# Building a minibinder against the acidic, methionine-lined face of an Hpt domain

The target is an Hpt domain-containing protein from a Campylobacteraceae bacterium, possibly one domain of a longer chain. Hpt domains relay phosphoryl groups through a conserved histidine in bacterial signalling.

Target sequence: MKIDIESLAAKLGFENEEVAMLLEMFLETAHASMQALKVAIEMDDFDAIREHAHSIKGSAANLTLEPLYLAAKTLEEAAKAQQAIDYMQHYAQLEALISEISVPEVI

The binder is a 78-residue helical minibinder.

Starting binder sequence: PNRESLKDLTDEELEEKAKKMFERHAVMRAKRLGMDPEEYKRRGYEQYEEAKANGEKVDSSEPGSALGDIFEAMKKAQ

The predicted pose of the binder on its target:
Amino acid sequence: MKIDIESLAAKLGFENEEVAMLLEMFLETAHASMQALKVAIEMDDFDAIREHAHSIKGSAANLTLEPLYLAAKTLEEAAKAQQAIDYMQHYAQLEALISEISVPEVI
Amino acid sequence: PNRESLKDLTDEELEEKAKKMFERHAVMRAKRLGMDPEEYKRRGYEQYEEAKANGEKVDSSEPGSALGDIFEAMKKAQ
């Protein structure tokens, strides 16, 4: 998803630099969670899929990253119910959304 | 906050800065949820402190998870 730092900062009540700091941490933890999520999907480990999707969902909610929140919520709910969906396809959707997030180094 | 303002702070000082950021966030977040901002803050602090005392992480659906995330981001930026 594309992010306008100024718009997000205004929405959250933060300074631009504060949002940039939060986004940098979000990306680091999200990439780690995505690595774990991929492994969990490959192992058919529904509890792990749910756990890592839940973590991404919560972090996205805290930053009001709505498209990412909804995609993670779909994965979490499917794994919780052990539904037979294409988990790797949904993983790819999450990865695409995250890959479009960039944080300016200097403003 | 710039990185220089964070470099020499203790964990307690970072936590206080994180709480101040959380309070600004809480005002905006509570408005979006139709909740009293003071109630959102109180719930966030209670959940954060309880989880910290128990060595647990706050559930990502709870207001206290935002406070924890802010604090950890400041520690990483340090």
């Amino acid at each position: 998803m594309k992010i306008d730092i100024e718009s997000l900062a205004a929405k959250l009540g933060f300074e631009n630099e504060e949002v940039a700091m939060l986004l940098e941490m979000f990306l680091e933890t999200a990439h780690a969670s995505m690595q774990a999520l991929k492994v969990a999907i490959e192992m058919d480990d529904f509890d792990a899929i749910r756990e890592h999707a839940h973590s991404i969902k919560g972090s996205a909610a805290n930053l009001t990253l709505e498209p990412l929140y909804l995609a993670a919520k779909t994965l979490e709910e499917a794994a919780k119910a052990q539904q037979a969906i294409d988990y790797m396809q949904h993983y790819a959707q999450l990865e695409a959304l995250i890959s479009e997030i960039s944080v300016p180094e200097v403003i | 906050p710039n990185r220089e303002s964070l470099k020499d702070l203790t964990d307690e000082e970072l936590e206080e800065k994180a709480k101040k950021m959380f309070e600004r966030h809480a005002v905006m977040r509570a408005k979006r949820l139709g909740m009293d901002p003071e109630e959102y803050k109180r719930r966030g602090y209670e959940q954060y402190e309880e989880a910290k005392a128990n060595g647990e992480k706050v559930d990502s659906s709870e207001p206290g998870s935002a406070l924890g995330d802010i604090f950890e981001a400041m520690k990483k930026a340090q």

The site on the target is mostly helical. One part offers hydrophobic side chains, Leu12, Phe14, Met21, Leu22 and Met25, with the acids Glu17, Glu18, Glu24 and Glu28 among them. Gly13, Phe14 and Glu15 form a loop beside Leu12. A second helical stretch brings His54, Ser55, Gly58, Ser59, Ala61, Asn62 and Leu63, and Thr64 follows in a loop. A binder therefore meets greasy surface, negative charge and exposed backbone close together.

The structures and the outcomes below are all computed, from predicted complexes judged at their interface; none is a measurement. The starting binder has no reliably predicted placement on the target, so its contacts cannot be read at the outset. Each mutant is compared with the baseline, the best design so far, and replaces it only if predicted to be better.

## 1. Met74 to Lys

If the binder undergoes Met74 to Lys, its complex with the target is predicted to form less readily. The baseline stays as it is. Position 74 lies in helix 4, near the binder's C-terminus. The mutation swaps a flexible hydrophobic side chain for a positively charged one, but neither version is placed reliably enough to read its contacts. The structures therefore don't explain the loss.

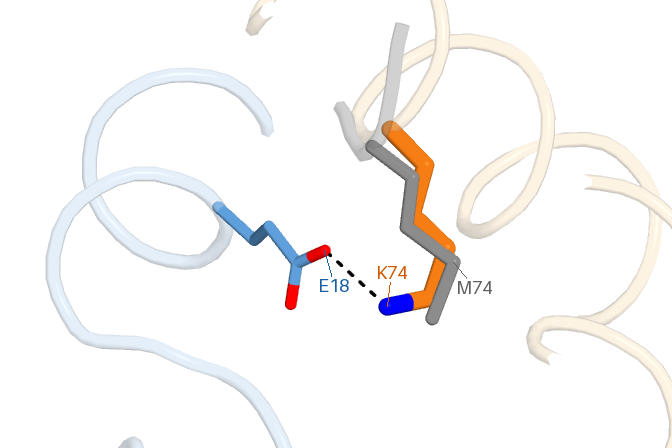
Close-up of Met74 to Lys, with the old side chain gray, the new one orange and the target's Glu18 blue; the old binder is laid onto the new pose. The close-ups each come from a single predicted structure, whose polar contacts are dashed; the text goes by what most predictions agree on, which may be fewer bonds.

## 2. Met28 to His

The Met28 to His variant binds the target better, probably, and becomes the new baseline. Position 28 is in helix 2. The methionine had no dependable placement, whereas His28 is modelled against the target's Leu12 and Gly13, where a helix gives way to a loop. A plausible reading is that a partly polar side chain suits this edge, which offers exposed backbone as well as a leucine.

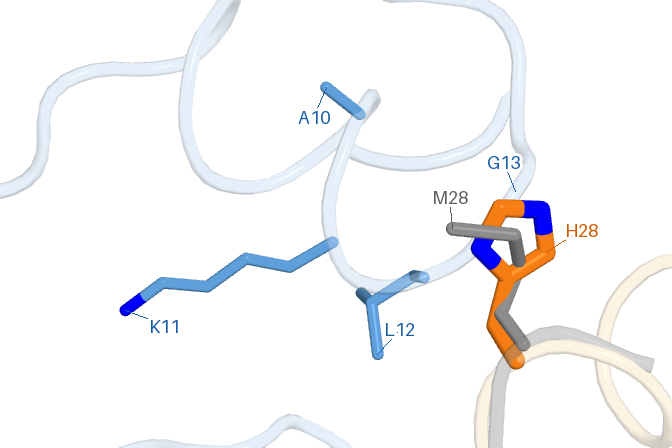
Close-up of Met28 to His, with the target's Ala10, Lys11, Leu12 and Gly13 drawn.

## 3. His28 to Asn

Applied to this binder, His28 to Asn is predicted to be neutral for binding the target, so His28 stays in the baseline. The histidine touches the target's Leu12 and Gly13; the smaller asparagine keeps Leu12 but gives up Gly13. Both side chains are polar and uncharged or nearly so, which may be why one substitutes for the other. The Gly13 contact seems to carry little weight by itself.

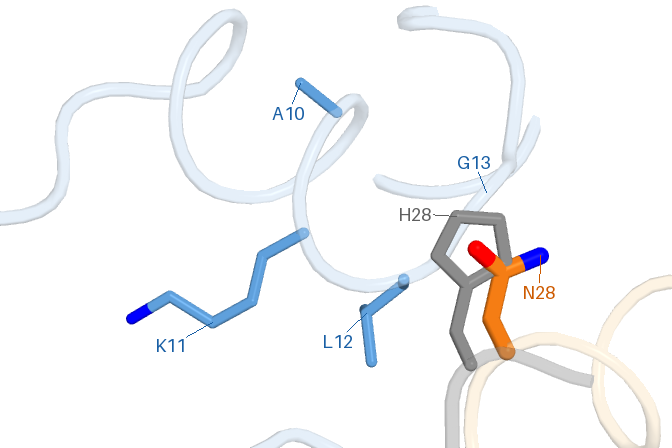
Close-up of His28 to Asn, with the target's Ala10, Lys11, Leu12 and Gly13 drawn.

## 4. Met21 to Arg

If Met21 to Arg were made, binding of this binder to the target would probably be badly compromised. The mutation is not kept. The binder's Met21, in helix 2, nestles among the target's Phe14, Glu18, Met21 and Leu22. With arginine there, the predicted placement is no longer trustworthy and no contacts can be read. The likely problem is a charged side chain facing a mainly hydrophobic pocket; the nearby Glu18 evidently doesn't compensate.

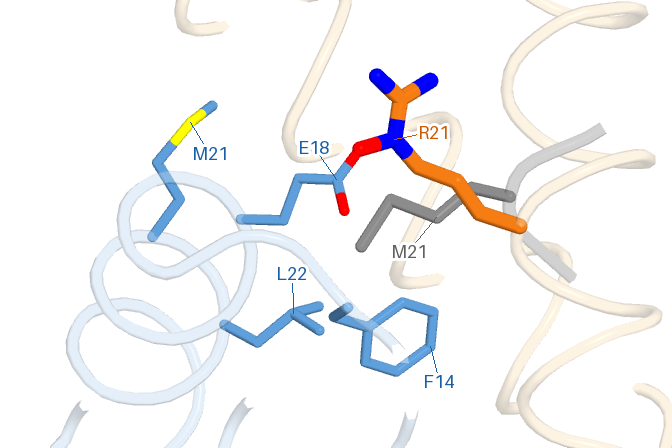
Close-up of Met21 to Arg on the binder, with the target's Phe14, Glu18, Met21 and Leu22 drawn.

## 5. Met21 to Tyr

The short version for Met21 to Tyr: likely much worse binding. The baseline keeps its methionine. The same four target residues, Phe14, Glu18, Met21 and Leu22, surround this position, and again the mutant loses a dependable placement. Tyrosine carries no charge, so charge cannot be the whole story here. Its bulky, rigid ring may simply fit less well than the slim, flexible methionine.

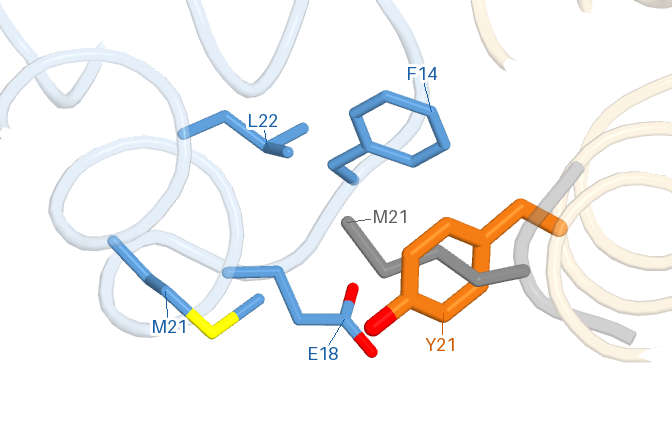
Close-up of Met21 to Tyr on the binder, with the target's Phe14, Glu18, Met21 and Leu22 drawn.

## 6. Glu72 to Asp

Glu72 to Asp in the binder: likely on par with the running best. The baseline is unchanged. Position 72 sits in helix 4, where the glutamate lies against the target's Met25, and the shorter aspartate does the same. Around it, the binder's Asp69 loses its own contact with Met25 while Lys76 gains one with the target's Glu28. The negative charge is conserved and the contacts roughly balance, in keeping with a neutral prediction.

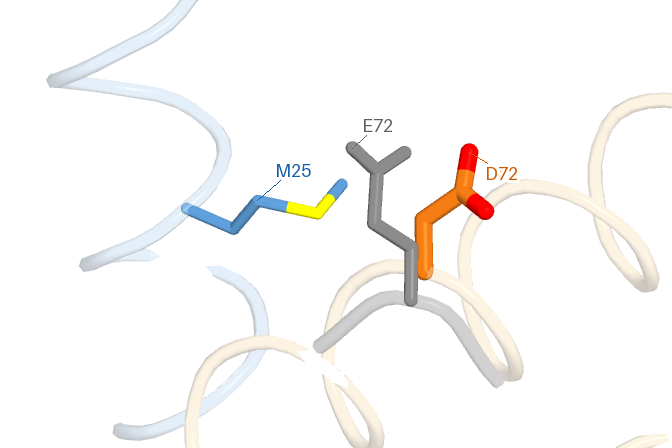
Close-up of Glu72 to Asp, with the target's Met25 drawn.

## 7. Arg24 to His

If the binder undergoes Arg24 to His, its complex with the target is predicted to form far less readily. Arg24 therefore remains. In helix 2 of the baseline, this arginine makes a salt bridge with the target's Glu18. The histidine mutant has no reliable placement, so no replacement contact can be identified. Histidine is shorter and mostly uncharged at neutral pH, and probably cannot stand in for arginine opposite an acid.

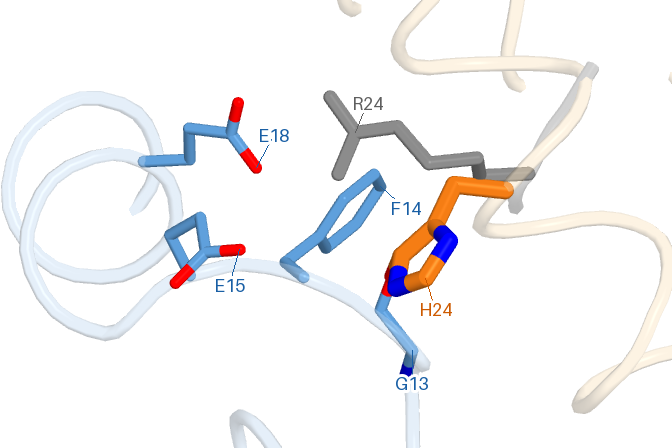
Close-up of Arg24 to His, with the target's Gly13, Phe14, Glu15 and Glu18 drawn.

## 8. His28 to Pro

The His28 to Pro variant binds the target much worse, probably. The baseline keeps His28 and its contacts with the target's Leu12 and Gly13. With proline, the complex is no longer placed with any certainty. Proline fits poorly inside a helix, so the mutation probably disturbs helix 2 itself, and with it the other residues that helix presents to the target.

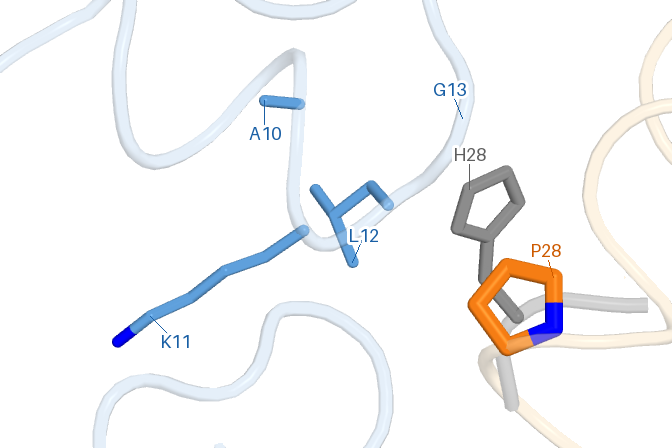
Close-up of His28 to Pro, with the variant laid onto the earlier design's pose and the target's Ala10, Lys11, Leu12 and Gly13 drawn.

## 9. Pro1 to Met

Applied to this binder, Pro1 to Met is predicted to be beneficial for binding the target, and Met1 enters the baseline. This is the first residue of the chain, in a loop. Proline already rests against the target's Glu18, and methionine does the same. The contacts are alike before and after, so they don't explain the gain; methionine's greater length and flexibility might help, but nothing here shows it.

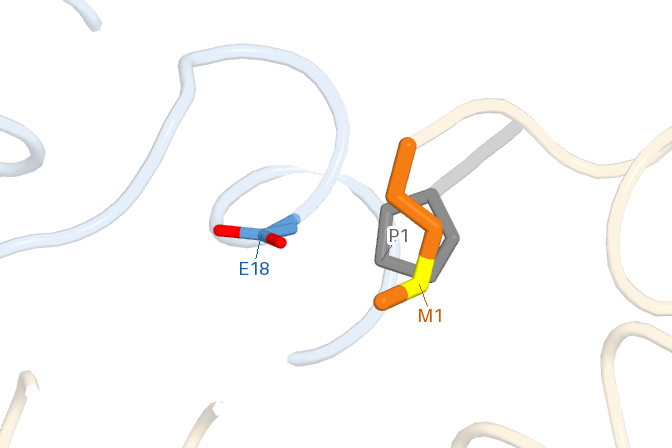
Close-up of Pro1 to Met, with the target's Glu18 drawn.

## 10. His25 to Tyr

If His25 to Tyr were made, binding of this binder to the target would probably be greatly improved. Tyr25 joins the baseline. In helix 2, His25 hydrogen-bonds to the backbone of the target's Leu12 and sits against Phe14. Tyr25 gives up that hydrogen bond for one to the backbone of Asn62, and touches Leu12, Phe14 and Asn62.

Elsewhere, the binder's Arg24 gains a hydrogen bond to the backbone of Gly13, and Glu72 again meets Met25. The larger aromatic ring, still able to hydrogen-bond, probably lets one residue link both parts of the site.

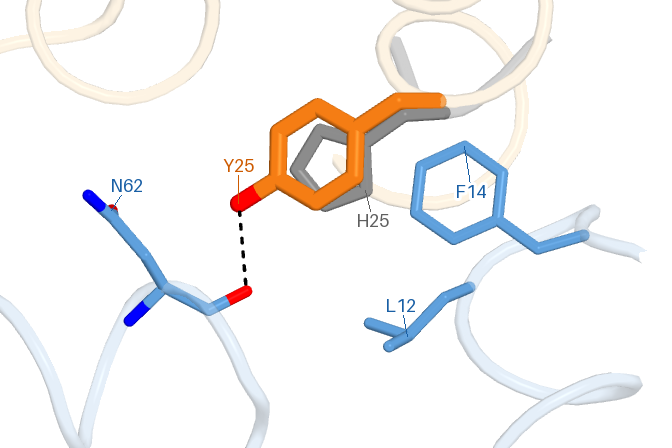
Close-up of His25 to Tyr, with the target's Leu12, Phe14 and Asn62 drawn.

## 11. Ala73 to Glu

The short version for Ala73 to Glu: likely much worse binding. Ala73 stays. This small residue in helix 4 fits against the target's Met21 and Met25. Once it is glutamate, the mutant has no dependable placement. The likely reason is that a larger, negatively charged side chain is a poor match for two methionines.

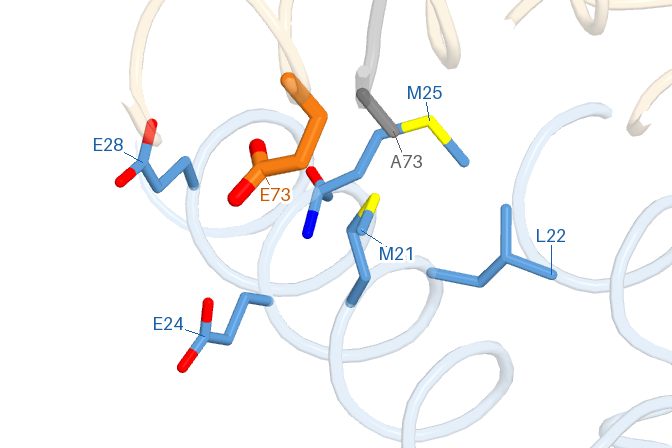
Close-up of Ala73 to Glu, with the target's Met21, Leu22, Glu24, Met25 and Glu28 drawn.

## 12. Ser65 to Gly

Ser65 to Gly in the binder: likely a far poorer binder than the running best. The serine is retained. In helix 4, Ser65 hydrogen-bonds to the target's Asn62, and glycine has no side chain to do so; it makes no lasting contact.

The binder's Ser60 gains a hydrogen bond to Asn62 through its own backbone, but loses the one from its side chain to the backbone of His54. Arg24 also loses its hydrogen bond to the backbone of Gly13. Losing the serine hydroxyl probably matters, though the wider changes may contribute.

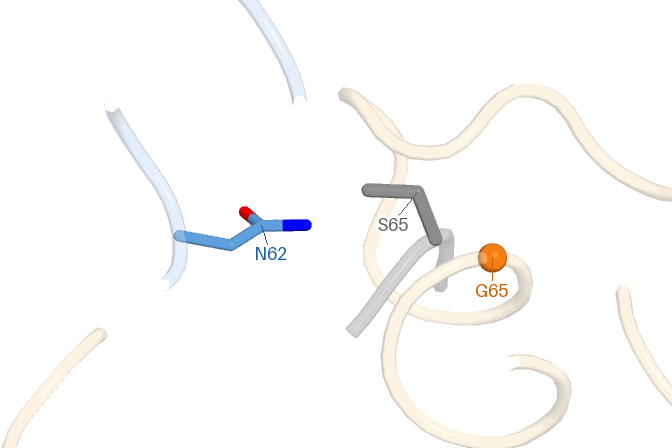
Close-up of Ser65 to Gly, with the target's Asn62 drawn.

## 13. Glu72 to Arg

If the binder undergoes Glu72 to Arg, its complex with the target is predicted to form as readily. The baseline still carries Glu72. The glutamate lies against the target's Met25, while the arginine only grazes it. Reversing the charge changes little, perhaps because the neighbour here is an uncharged methionine rather than a charged partner.

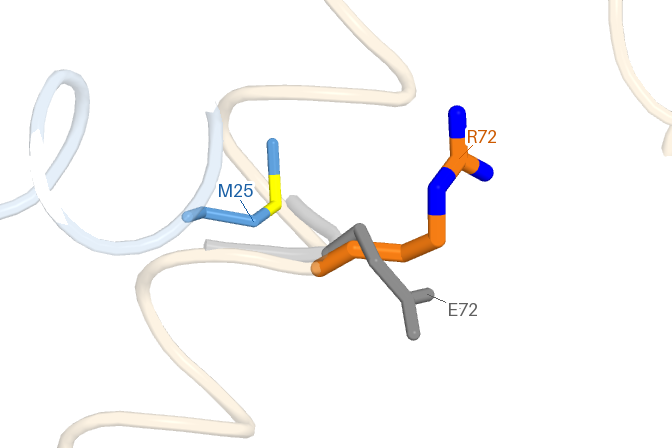
Close-up of Glu72 to Arg, with the target's Met25 drawn.

## 14. Ala66 to Met

The Ala66 to Met variant binds the target better, probably, and Met66 is carried forward. In helix 4, Ala66 makes only slight contact with the target's Asn62. Met66 reaches both Asn62 and Phe14. The gain plausibly comes from added hydrophobic surface beside the phenylalanine, where alanine was too short to contribute much.

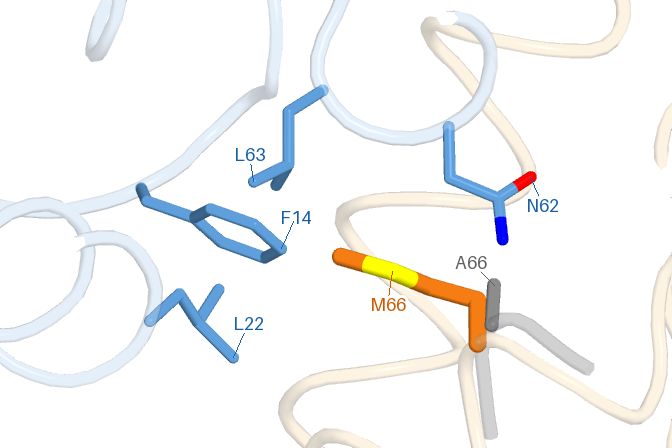
Close-up of Ala66 to Met, with the target's Phe14, Leu22, Asn62 and Leu63 drawn.

## 15. Met1 to Arg

Applied to this binder, Met1 to Arg is predicted to be neutral for binding the target. Met1 remains in the baseline, where it touches the target's Glu18 and Met21. Arg1 holds no lasting contact, despite the acid nearby. Since losing these contacts costs nothing noticeable in the prediction, they probably contribute little, as might be expected at a loose chain end.

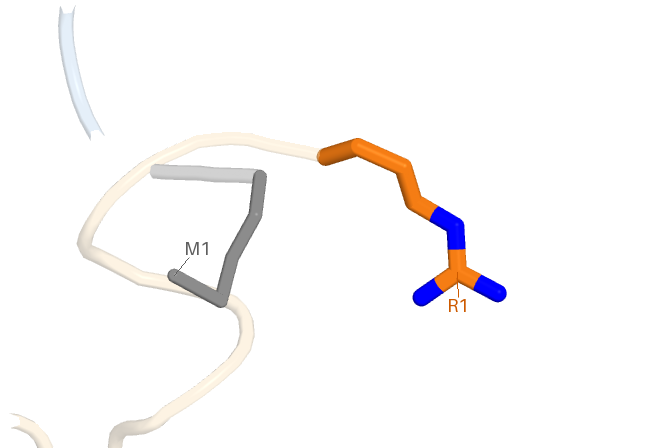
Close-up of Met1 to Arg, with the old binder laid onto the new pose; no target residue is close enough to be drawn.

## 16. Ala73 to Leu

If Ala73 to Leu were made, binding of this binder to the target would probably be compromised. The alanine stays. Leu73 keeps the contacts with the target's Met21 and Met25 and adds Leu22. Yet the binder's Met21 loses its contacts with the target's Met21 and Leu22, and the binder's Met66 loses Phe14. The larger side chain probably crowds its neighbours, gaining surface in one place at their expense.

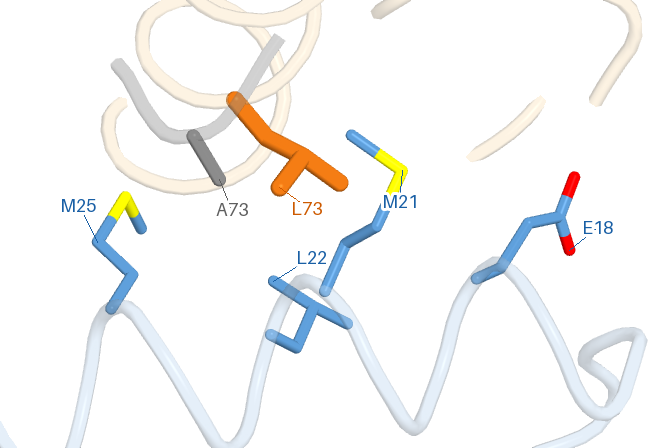
Close-up of Ala73 to Leu, with the target's Glu18, Met21, Leu22 and Met25 drawn.

## 17. Lys76 to Arg

The short version for Lys76 to Arg: likely no change. The baseline keeps lysine. Near the end of helix 4, Lys76 lies along the target's Met25 and forms a salt bridge with Glu28; Arg76 does both. The binder's Met66 also picks up Leu22, without a visible benefit in the prediction. Both side chains are long and positively charged, which probably makes them interchangeable here.

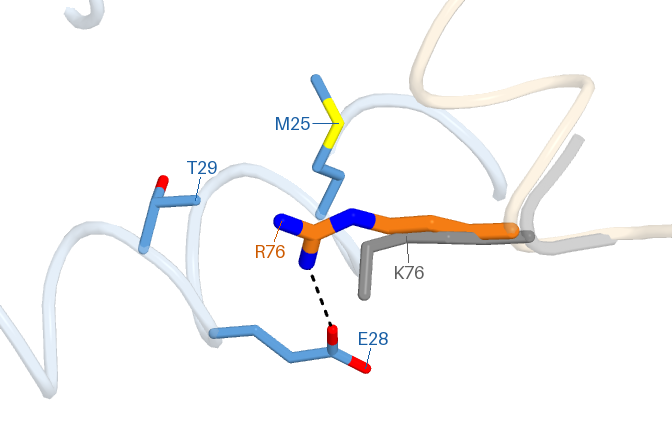
Close-up of Lys76 to Arg, with the target's Met25, Glu28 and Thr29 drawn.

## 18. Arg29 to Lys

Arg29 to Lys in the binder: likely on par with the running best. Arg29 is retained. In helix 2 it hydrogen-bonds to the backbone of the target's Ala61, and lysine preserves that bond. The binder's Arg32 gains a hydrogen bond to the backbone of Lys11, again with no predicted advantage. A long, positively charged side chain seems sufficient at position 29.

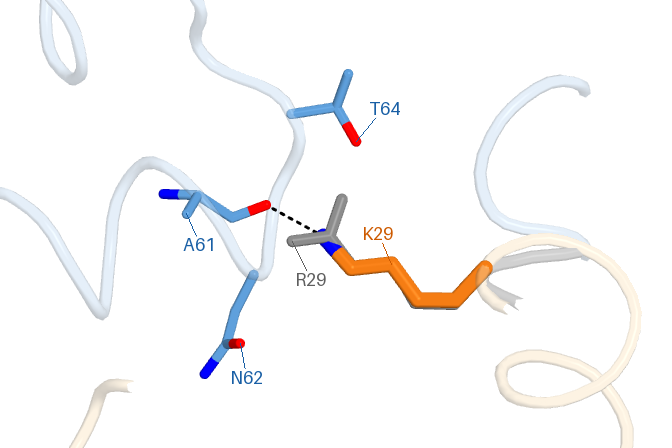
Close-up of Arg29 to Lys, with the target's Ala61, Asn62 and Thr64 drawn.

## The best design and what this target wants

The overall best is the baseline carrying Met1, Tyr25, His28 and Met66. It is predicted to bind far better than the starting design, and its placement on the target is now predicted with confidence.

Final binder sequence: MNRESLKDLTDEELEEKAKKMFERYAVHRAKRLGMDPEEYKRRGYEQYEEAKANGEKVDSSEPGSMLGDIFEAMKKAQ

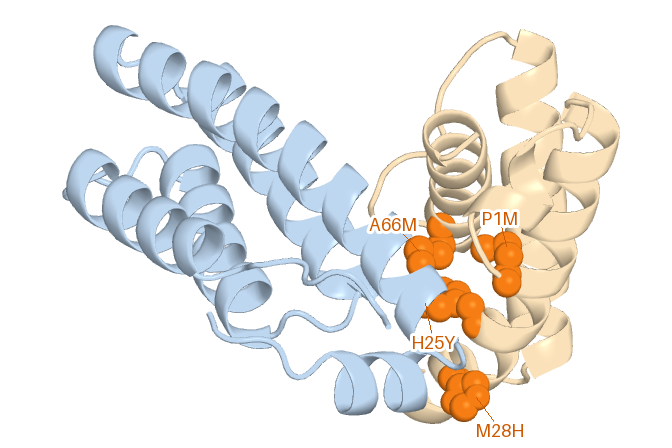
The whole final complex, with the target pale blue, the binder pale orange and the side chains that differ from the start shown as orange spheres.

The predictions favor a hydrophobic core in which the binder's Met21 meets the target's Phe14, Met21 and Leu22. Keep this position slim, flexible and uncharged: both arginine and tyrosine are predicted to be severely damaging. Ala73 should stay small, since glutamate and leucine both weaken the predicted complex, glutamate more so. Met66 shows the other side of the rule: extra hydrophobic length is expected to help where there is room beside Phe14.

Position 25 favors an aromatic residue that can also hydrogen-bond. Tyr25 connects Leu12 and Phe14 with Asn62, and brings the largest predicted gain of any single mutation. Ser65 should keep its hydroxyl for Asn62.

Charge pays where it has a partner. Arg24 faces Glu18, and histidine is a poor replacement. Position 76 accepts lysine or arginine opposite Glu28, and position 29 accepts either against the backbone of Ala61. The final model also pairs the binder's Arg3 with Glu24, though no mutation tests that contact.

Other positions are more forgiving. At 28, histidine or asparagine serves, but proline should be avoided within the helix. Position 72 tolerates either charge. Methionine at position 1 is predicted to improve on proline, yet arginine does as well as methionine, so its visible contacts are not a firm guide. Lysine at 74 is best avoided, with the caution that it was tried only in the starting design; in the final model, Met74 rests against the target's Met21.

Overall, the predictions favor fitted hydrophobic side chains at the centre, positive charge opposite the target's acids, and hydrogen bonds to Asn62 and the exposed backbone. They warn against charge or excess bulk in the methionine-lined core, and against breaking the helices that hold these residues in place.